# Substitutions in a minibinder against the thioesterase THEM4

The target was the acyl-coenzyme A thioesterase THEM4 from Agarivorans, possibly a single domain of it. Its binding site comprised a strand (A79–F88), an adjacent helical surface including S61, T62, D65 and T69, and surrounding loops.

Target sequence: MMDIAIPYSHKHCFACGTSDSSSTALNLRFIRSKAGGVKAAVSLDRLYQGYSGVLHGGIISTLLDAAMTHRLFAEGVEAMTADLHIRFAKPVPVNHEVILSADIDSCIRGVFTLSSKLYCEQSIYASAKAKFMRANASASSSFLSSDC

Starting binder sequence: SDDDDDDFLLVRRKKIEALIRLFDKYGYPPNDNDDDPPPEVDVRVSPYYFYDKNGRIVSVKVSVTVNGRPVEFES

Co-folded model of the target and the binder:
């Protein structure tokens, strides 16, 4: 499995950057899965908690958004969020490894609809669906508008 | 262009800031002061972009709803 290249525009991003570029970086490492999406393993300590022992909802939201953004990076697409809908199903414990994944659901008239989820084994802790609008940083190389 | 890269980072940071402020204000999961725990909580974030005459983003405001009800912020 191969790492997703991070574009320069995200090198200093809180969610995408490495510890070399920011002391608060989450150091997310997304890889392409053979099913076509992206995923990363995540384990965050008490620094990122909201209620004691539970990840802050804002951090969970940031993880879900970052996964969808990286899914677009895998296609060479830079885009801005136009809409973000998040579903919180159950609290995420700190210091537990969870899997963060994302997929492109559709692309119609320059609007990408993506989904992401945060899960462990059979348990889904949170999920998101979002619309992203192309930032004019790249032309579609795969012509995704018809197959999404 | 460095200007396009800065716009992209600004938009993402404003979105993340709004989400963090939401959960700092309402805790996890967000609730309308209801004592009944909802089985799931739905949060919708809708950014609005403001542009100068050269087409550059000069600010981003974010609206948030929780279970279909609006939550007031100034972002």
């Amino acid at each position: 499995m191969m790492d997703i290249a991070i574009p320069y525009s995200h090198k200093h991003c809180f969610a995408c950057g490495t510890s070399d570029s920011s002391s608060t970086a989450l150091n997310l490492r997304f890889i392409r899965s053979k099913a076509g999406g992206v995923k990363a393993a995540v384990s965050l300590d008490r620094l990122y908690q909201g209620y004691s022992g539970v990840l802050h909802g804002g951090i969970i939201s940031t993880l879900l958004d970052a996964a969808m953004t990286h899914r677009l990076f895998a296609e060479g697409v830079e885009a801005m969020t136009a809409d973000l809908h998040i579903r919180f199903a159950k609290p995420v414990p700190v210091n537990h490894e969870v899997i963060l994944s994302a997929d492109i659901d559709s692309c119609i008239r320059g609007v990408f609809t993506l989904s992401s989820k945060l899960y462990c084994e059979q348990s889904i802790y949170a999920s998101a669906k979002a619309k992203f609008m192309r930032a004019n940083a790249s032309a579609s190389s795969s012509f995704l508008s018809s197959d999404c | 262009s460095d200007d396009d890269d800065d716009d992209f980072l600004l938009v993402r940071r404003k979105k993340i800031e709004a989400l963090i402020r939401l959960f700092d204000k309402y805790g996890y999961p967000p609730n309308d002061n209801d004592d009944d725990p909802p089985p799931e909580v739905d949060v919708r974030v809708s950014p609005y972009y403001f542009y100068d005459k050269n087409g550059r983003i000069v600010s981003v405001k974010v609206s948030v709803t929780v279970n279909g009800r609006p939550v007031e912020f100034e972002s």

The 75-residue binder began with its first helix against the helical surface and its first strand paired with the target's. All structures and outcomes were computed, not measured. Each mutant was built on, and compared with, the running best.

## D2K and P47V

With D2K and P47V, the predicted interaction was strengthened, and both were kept. Binder position 2 made no stable contact before or after. P47 had only rested against target A82, whereas V47 formed a backbone hydrogen bond with it and packed against target T81. Valine supplies the amide hydrogen that proline lacks, so extended strand pairing was the likely cause.

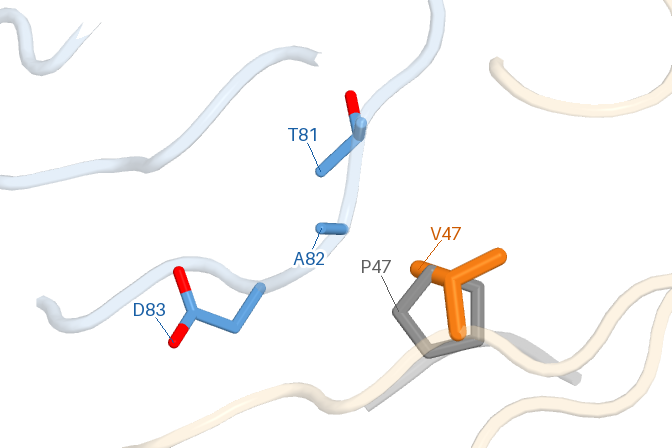
P47V beside target T81, A82 and D83, with the old side chain gray, the new one orange and target residues blue, as in all close-ups. In every panel, a dashed line is a polar contact in that particular model; only those that persist from model to model count as bonds in the text.

## F8M, R12K and Y28K

The F8M, R12K and Y28K changes hurt predicted binding, and the binder could no longer be placed reliably. In the running best, F8 had packed against target T69 and F73, and R12 had formed a salt bridge with target D65. Y28 had lain against target G57 and F88 while hydrogen-bonding to the K90 backbone. The three substitutions could not be separated here.

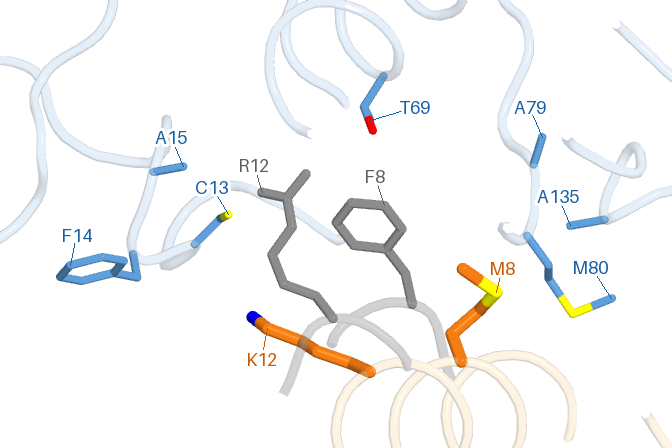
R12K and F8M, with target residues including C13, T69, A79 and M80.

## F8M, P37A and V45L

F8M, P37A and V45L represented a predicted gain and were carried forward. The flexible M8 lay against target A79 instead of T69 and F73. L45 preserved the backbone hydrogen bond to target L84, and position 37 remained uninvolved. These contacts did not explain the gain, but F8M was evidently tolerable.

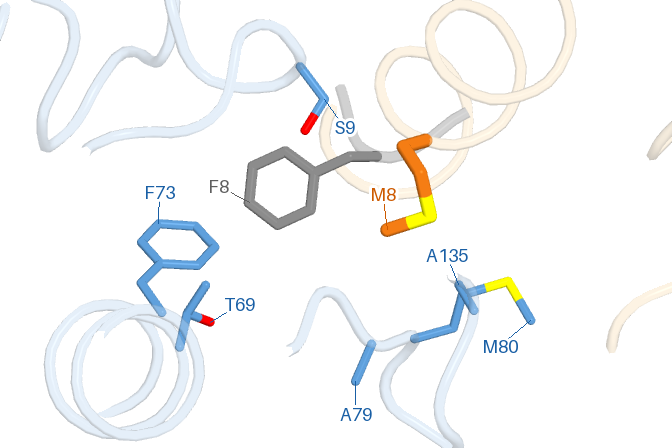
F8M among target residues including T69, F73 and A79.

## P29R, E40K, R44F and L45M

The P29R, E40K, R44F and L45M mutant seemed no different as a binder in the model and was not retained. Binder positions 40 and 44 gave up their salt bridges to target R87 and D83. Packing by R29, F44 and M45 against target Y51, H85 and L84, respectively, may have compensated.

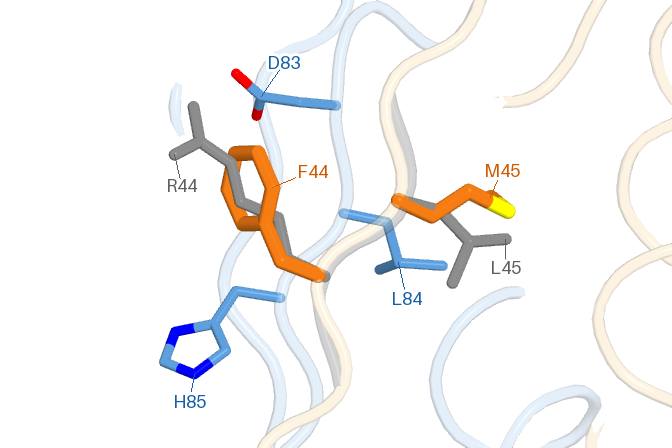
L45M and R44F beside target D83, L84 and H85.

## K15V and V43I

Judged against the running best, K15V and V43I diminished predicted binding. K15 had formed a salt bridge with target D65 and a hydrogen bond with T81, whereas valine engaged neither. I43 reproduced the contacts of V43 with target I86 and F88, which pointed to the shortened side chain at position 15.

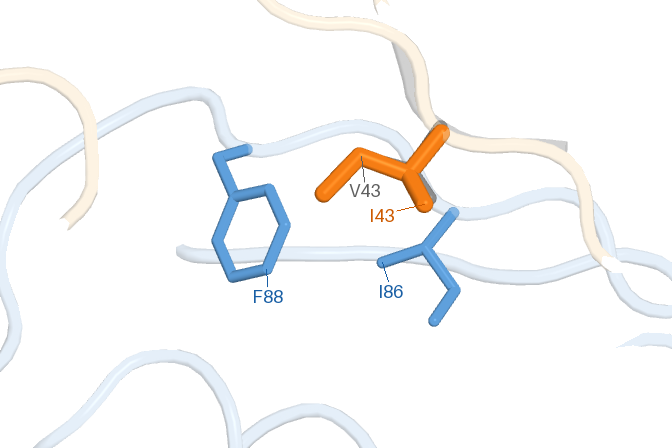
V43I beside target I86 and F88.

## Y28K, P30T and N31G

Y28K, P30T and N31G gave a probably worse binder by prediction. Y28 had packed against target F88, but K28 lay against target Y51 instead. Binder positions 30 and 31 lost only glancing contacts. Both Y28K mutants had now fared worse, suggesting that lysine could not replace the aromatic side chain.

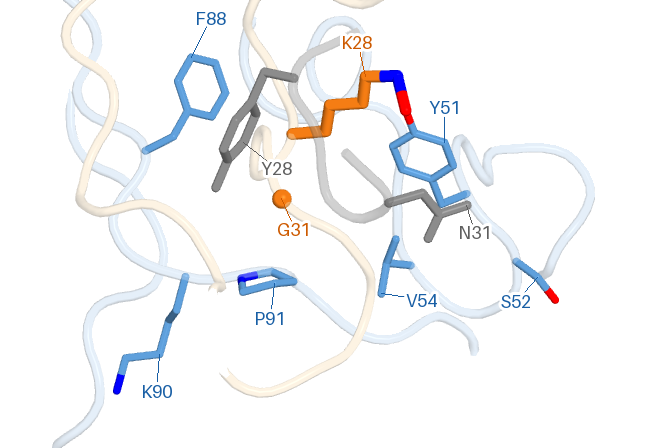
Y28K and N31G, with target residues including Y51, V54 and F88.

## K15G, P30A, E40L and Y51K

Once K15G, P30A, E40L and Y51K were made in the binder, the predicted interaction was severely undermined, and no reliable complex emerged. The substitutions removed the side chains that had formed salt bridges with target D65 and R87, and glycine may also have destabilized the helix. Binder P30 and Y51 had only grazed the target.

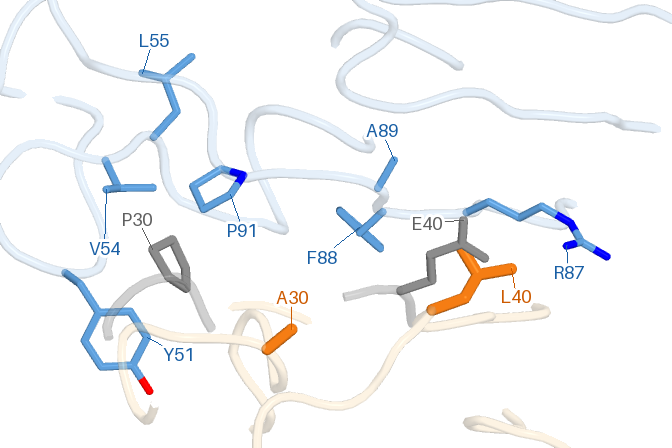
E40L and P30A, with target residues including Y51, R87 and A89.

## F23M and Y49K

The F23M and Y49K changes hurt computed binding. M23 still touched target H56 and G58 but lost G57 and F88, where the flat ring had fitted. K49 kept contact with target M80 but lost the packing against T81 and M133 and the hydrogen bond to the T81 backbone. Either aromatic residue could have mattered.

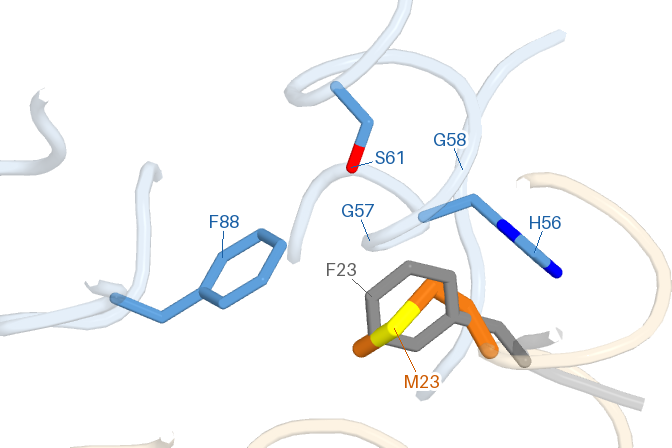
F23M beside target H56, G57, G58, S61 and F88.

## D5A, R12K, K15M and L22A

D5A, R12K, K15M and L22A amounted to a predicted gain and were all kept. R12 had been lying against target H10 and C13, whereas K12 formed a salt bridge with D65 and a hydrogen bond with T69. It thus took over the charge pairing from position 15, where methionine still reached target T81, unlike the earlier valine. A5 removed a negative charge near target E78, plausibly relieving repulsion. Binder position 22 remained out of contact.

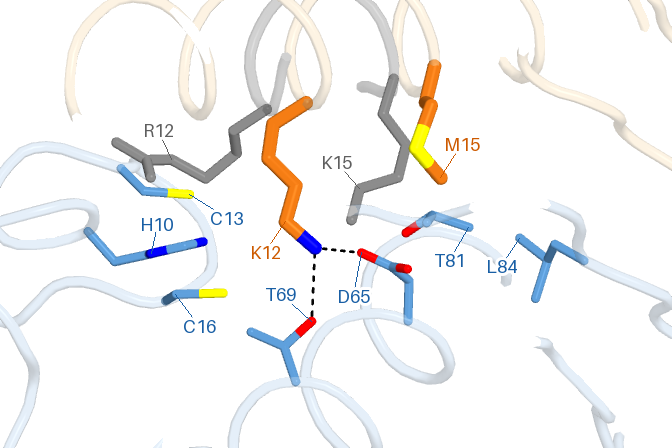
R12K and K15M, with target residues including D65, T69 and T81.

## M8N, L19H and Y28I

The M8N, L19H and Y28I mutant appeared a much weaker binder in the model. I28 lost the packing against target F88 and P91 and the hydrogen bond to the K90 backbone. N8 left target E78 and A135 and hydrogen-bonded to H10, while H19 placed a polar ring against target G58 and S61. The new contacts apparently did not repay the lost packing.

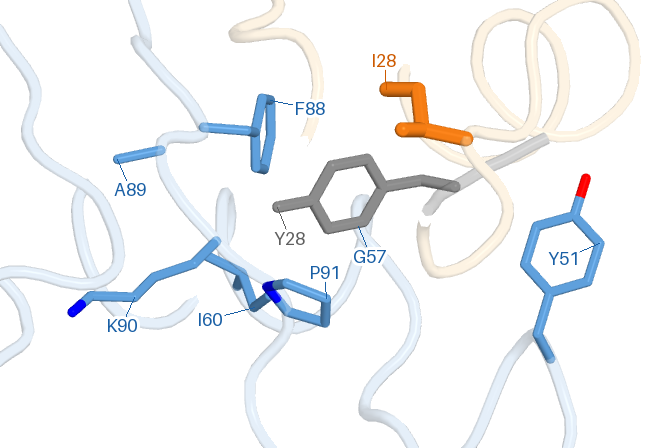
Y28I, with target residues including Y51, F88, K90 and P91.

## I16Q, Y28N and L45I

Relative to the running best, I16Q, Y28N and L45I sharply reduced predicted binding. N28 hydrogen-bonded to the target G57 backbone but gave up F88, K90 and P91, and neighbouring P29 lost its packing against target Y51 and V54. Q16 lost target F14 and only brushed T62, while I45 behaved like leucine. Loss of the tyrosine was again the likeliest cause.

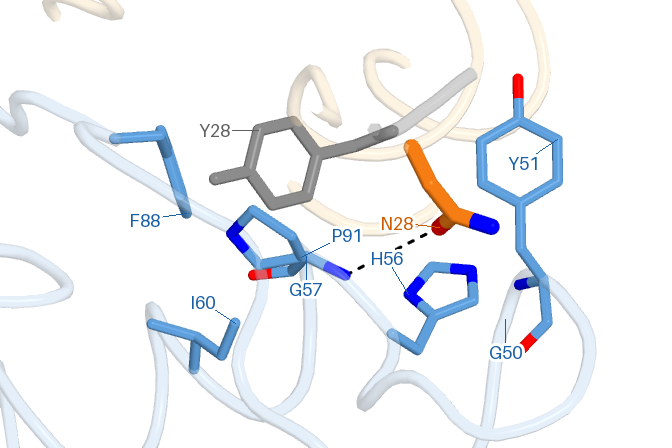
Y28N, with target residues including Y51, H56, G57 and F88.

## I20T, V43I and L45V

I20T, V43I and L45V were probably neutral for predicted binding and were not adopted. Position 20 moved from target H56 to G58. I43 and V45 maintained backbone pairing with target I86 and L84, as expected of strand-favoring residues. This tolerance of V43I further implicated K15V in the earlier loss.

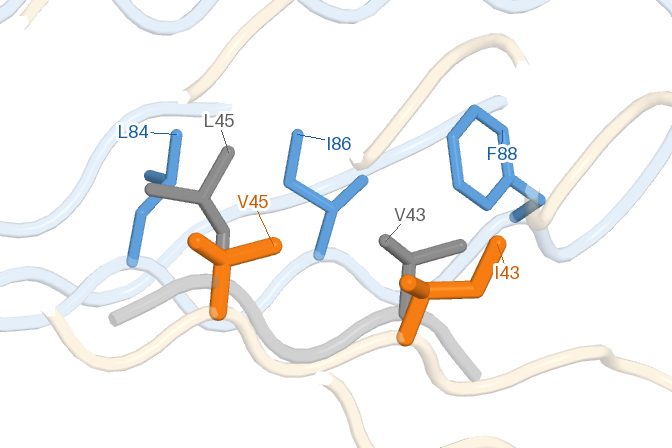
V43I and L45V beside target L84, I86 and F88.

## P29R, E40H, R44L and Y49E

With P29R, E40H, R44L and Y49E, the predicted interaction was weakened. E49 lost the tyrosine's packing against target M80 and M133 and its hydrogen bond to T81. R29 lost target V54 and P91, and L44 still lay against H85. H40 lost the salt bridge to target R87, although binder D42 formed one instead. Since substitutions at 29, 40 and 44 had been tolerated together earlier, Y49E was the leading suspect.

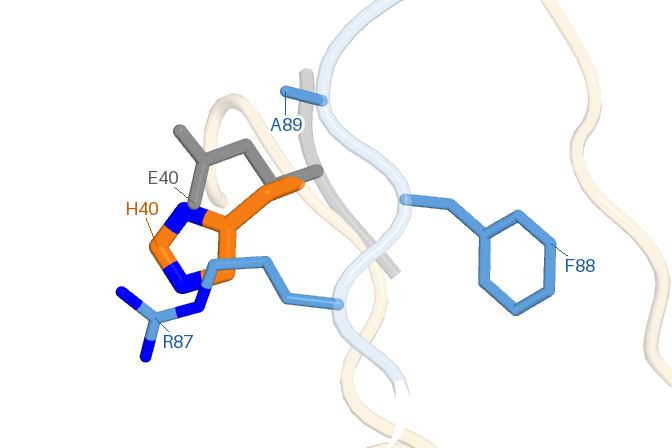
E40H beside target R87, F88 and A89.

## L9S and Y28F

The L9S and Y28F changes were unfavorable for predicted binding. Without the hydroxyl, F28 could not hydrogen-bond to the target K90 backbone and only skimmed F88, while binder P29 lost target V54 and P91. The hydroxyl therefore seemed to hold this loop in place, although S9 also gave up contact with target C13.

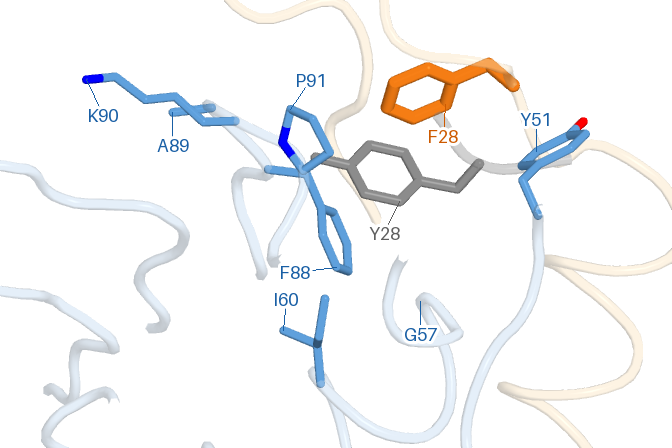
Y28F, with target residues including Y51, F88, K90 and P91.

## D4V, L9Q, I16T and V43L

D4V, L9Q, I16T and V43L produced a predicted gain and were retained. D4 had made no lasting contact, whereas V4 packed against target E78, A135 and N136, plausibly helped by the loss of charge near E78. L43 kept its backbone hydrogen bond and shifted its packing from target F88 to I86. Q9 and T16 only grazed the target, suggesting that the former hydrophobic contacts at these positions were dispensable.

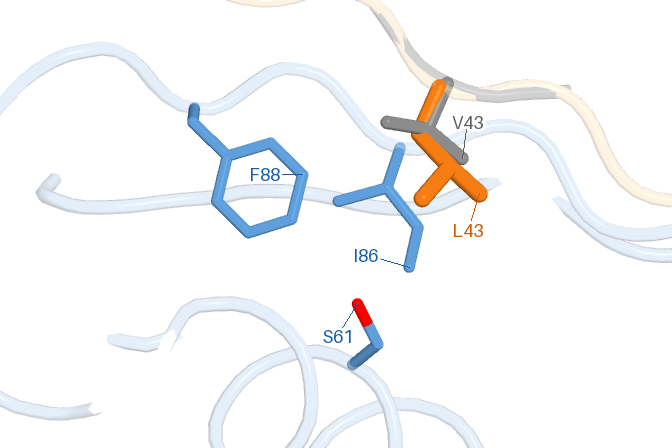
V43L beside target S61, I86 and F88.

## N33K, D34G and D35G

The N33K, D34G and D35G mutant seemed unchanged in modelled binding and was not kept. These binder loop positions formed no persistent target contact before or after, consistent with their tolerance of altered charge and flexibility.

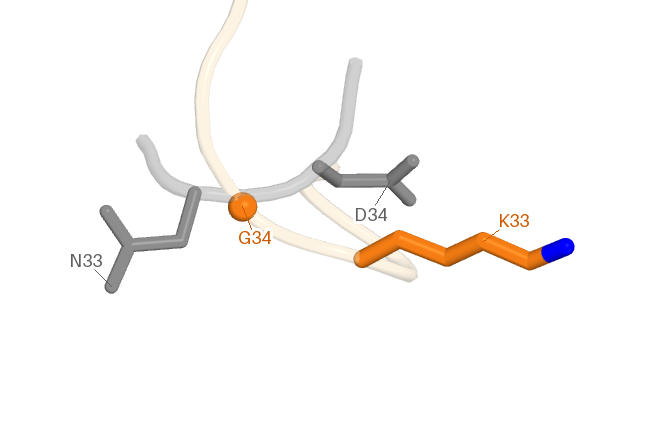
N33K and D34G, with the old binder overlaid on the new pose and no target residue near enough to be drawn.

## D7E, L19M, L43F and V47L

Compared with the running best, D7E, L19M, L43F and V47L lowered predicted binding. E7, M19 and L47 preserved the previous contacts, and F43 added packing against target F88. Crowding by the larger side chains was possible, but the contacts did not account for the loss.

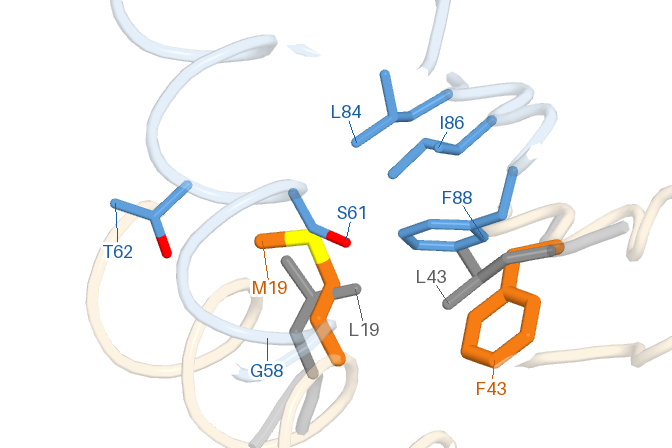
L43F and L19M, with target residues including S61, I86 and F88.

## What the predictions favored

The best design was the D4V, L9Q, I16T and V43L mutant, which also carried D2K, D5A, F8M, R12K, K15M, L22A, P37A, V45L and P47V. It had a confidently modelled interface and was predicted to bind far better than the starting design.

Final binder sequence: SKDVADDMQLVKRKMTEALIRAFDKYGYPPNDNDDDAPPEVDLRLSVYYFYDKNGRIVSVKVSVTVNGRPVEFES

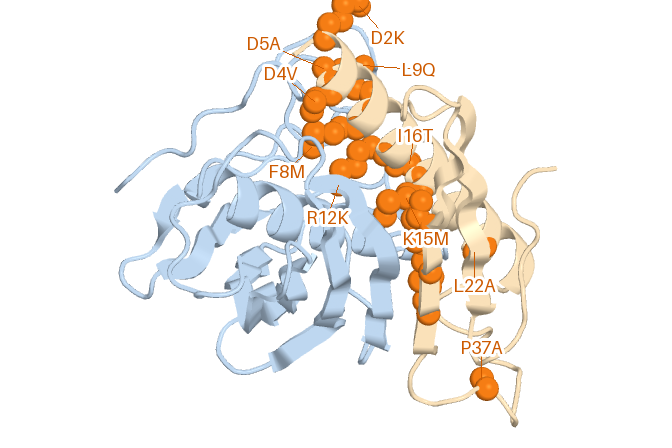
The final complex, with the target pale blue, the binder pale orange and side chains that differ from the start as orange spheres.

The predictions favored a binder strand paired with target F88, I86, L84 and A82 through aliphatic residues at positions 41, 43, 45 and 47, with valine rather than proline at 47. Tyrosines at binder positions 28 and 49 combined ring packing with hydrogen bonds to the target backbone at K90 and T81. Every mutant replacing either fared worse, as did the one replacing F23, although other substitutions always accompanied them.

Along the binder helix, the predictions favored a lysine paired with target D65, a long side chain at position 15 reaching target T81, and nonpolar residues at 4, 5 and 8 in the region around target E78. Short side chains at 15, acidic residues near E78 and added bulk around binder positions 19, 43 and 47 appeared best avoided, whereas binder loop positions 33–35 appeared free to vary.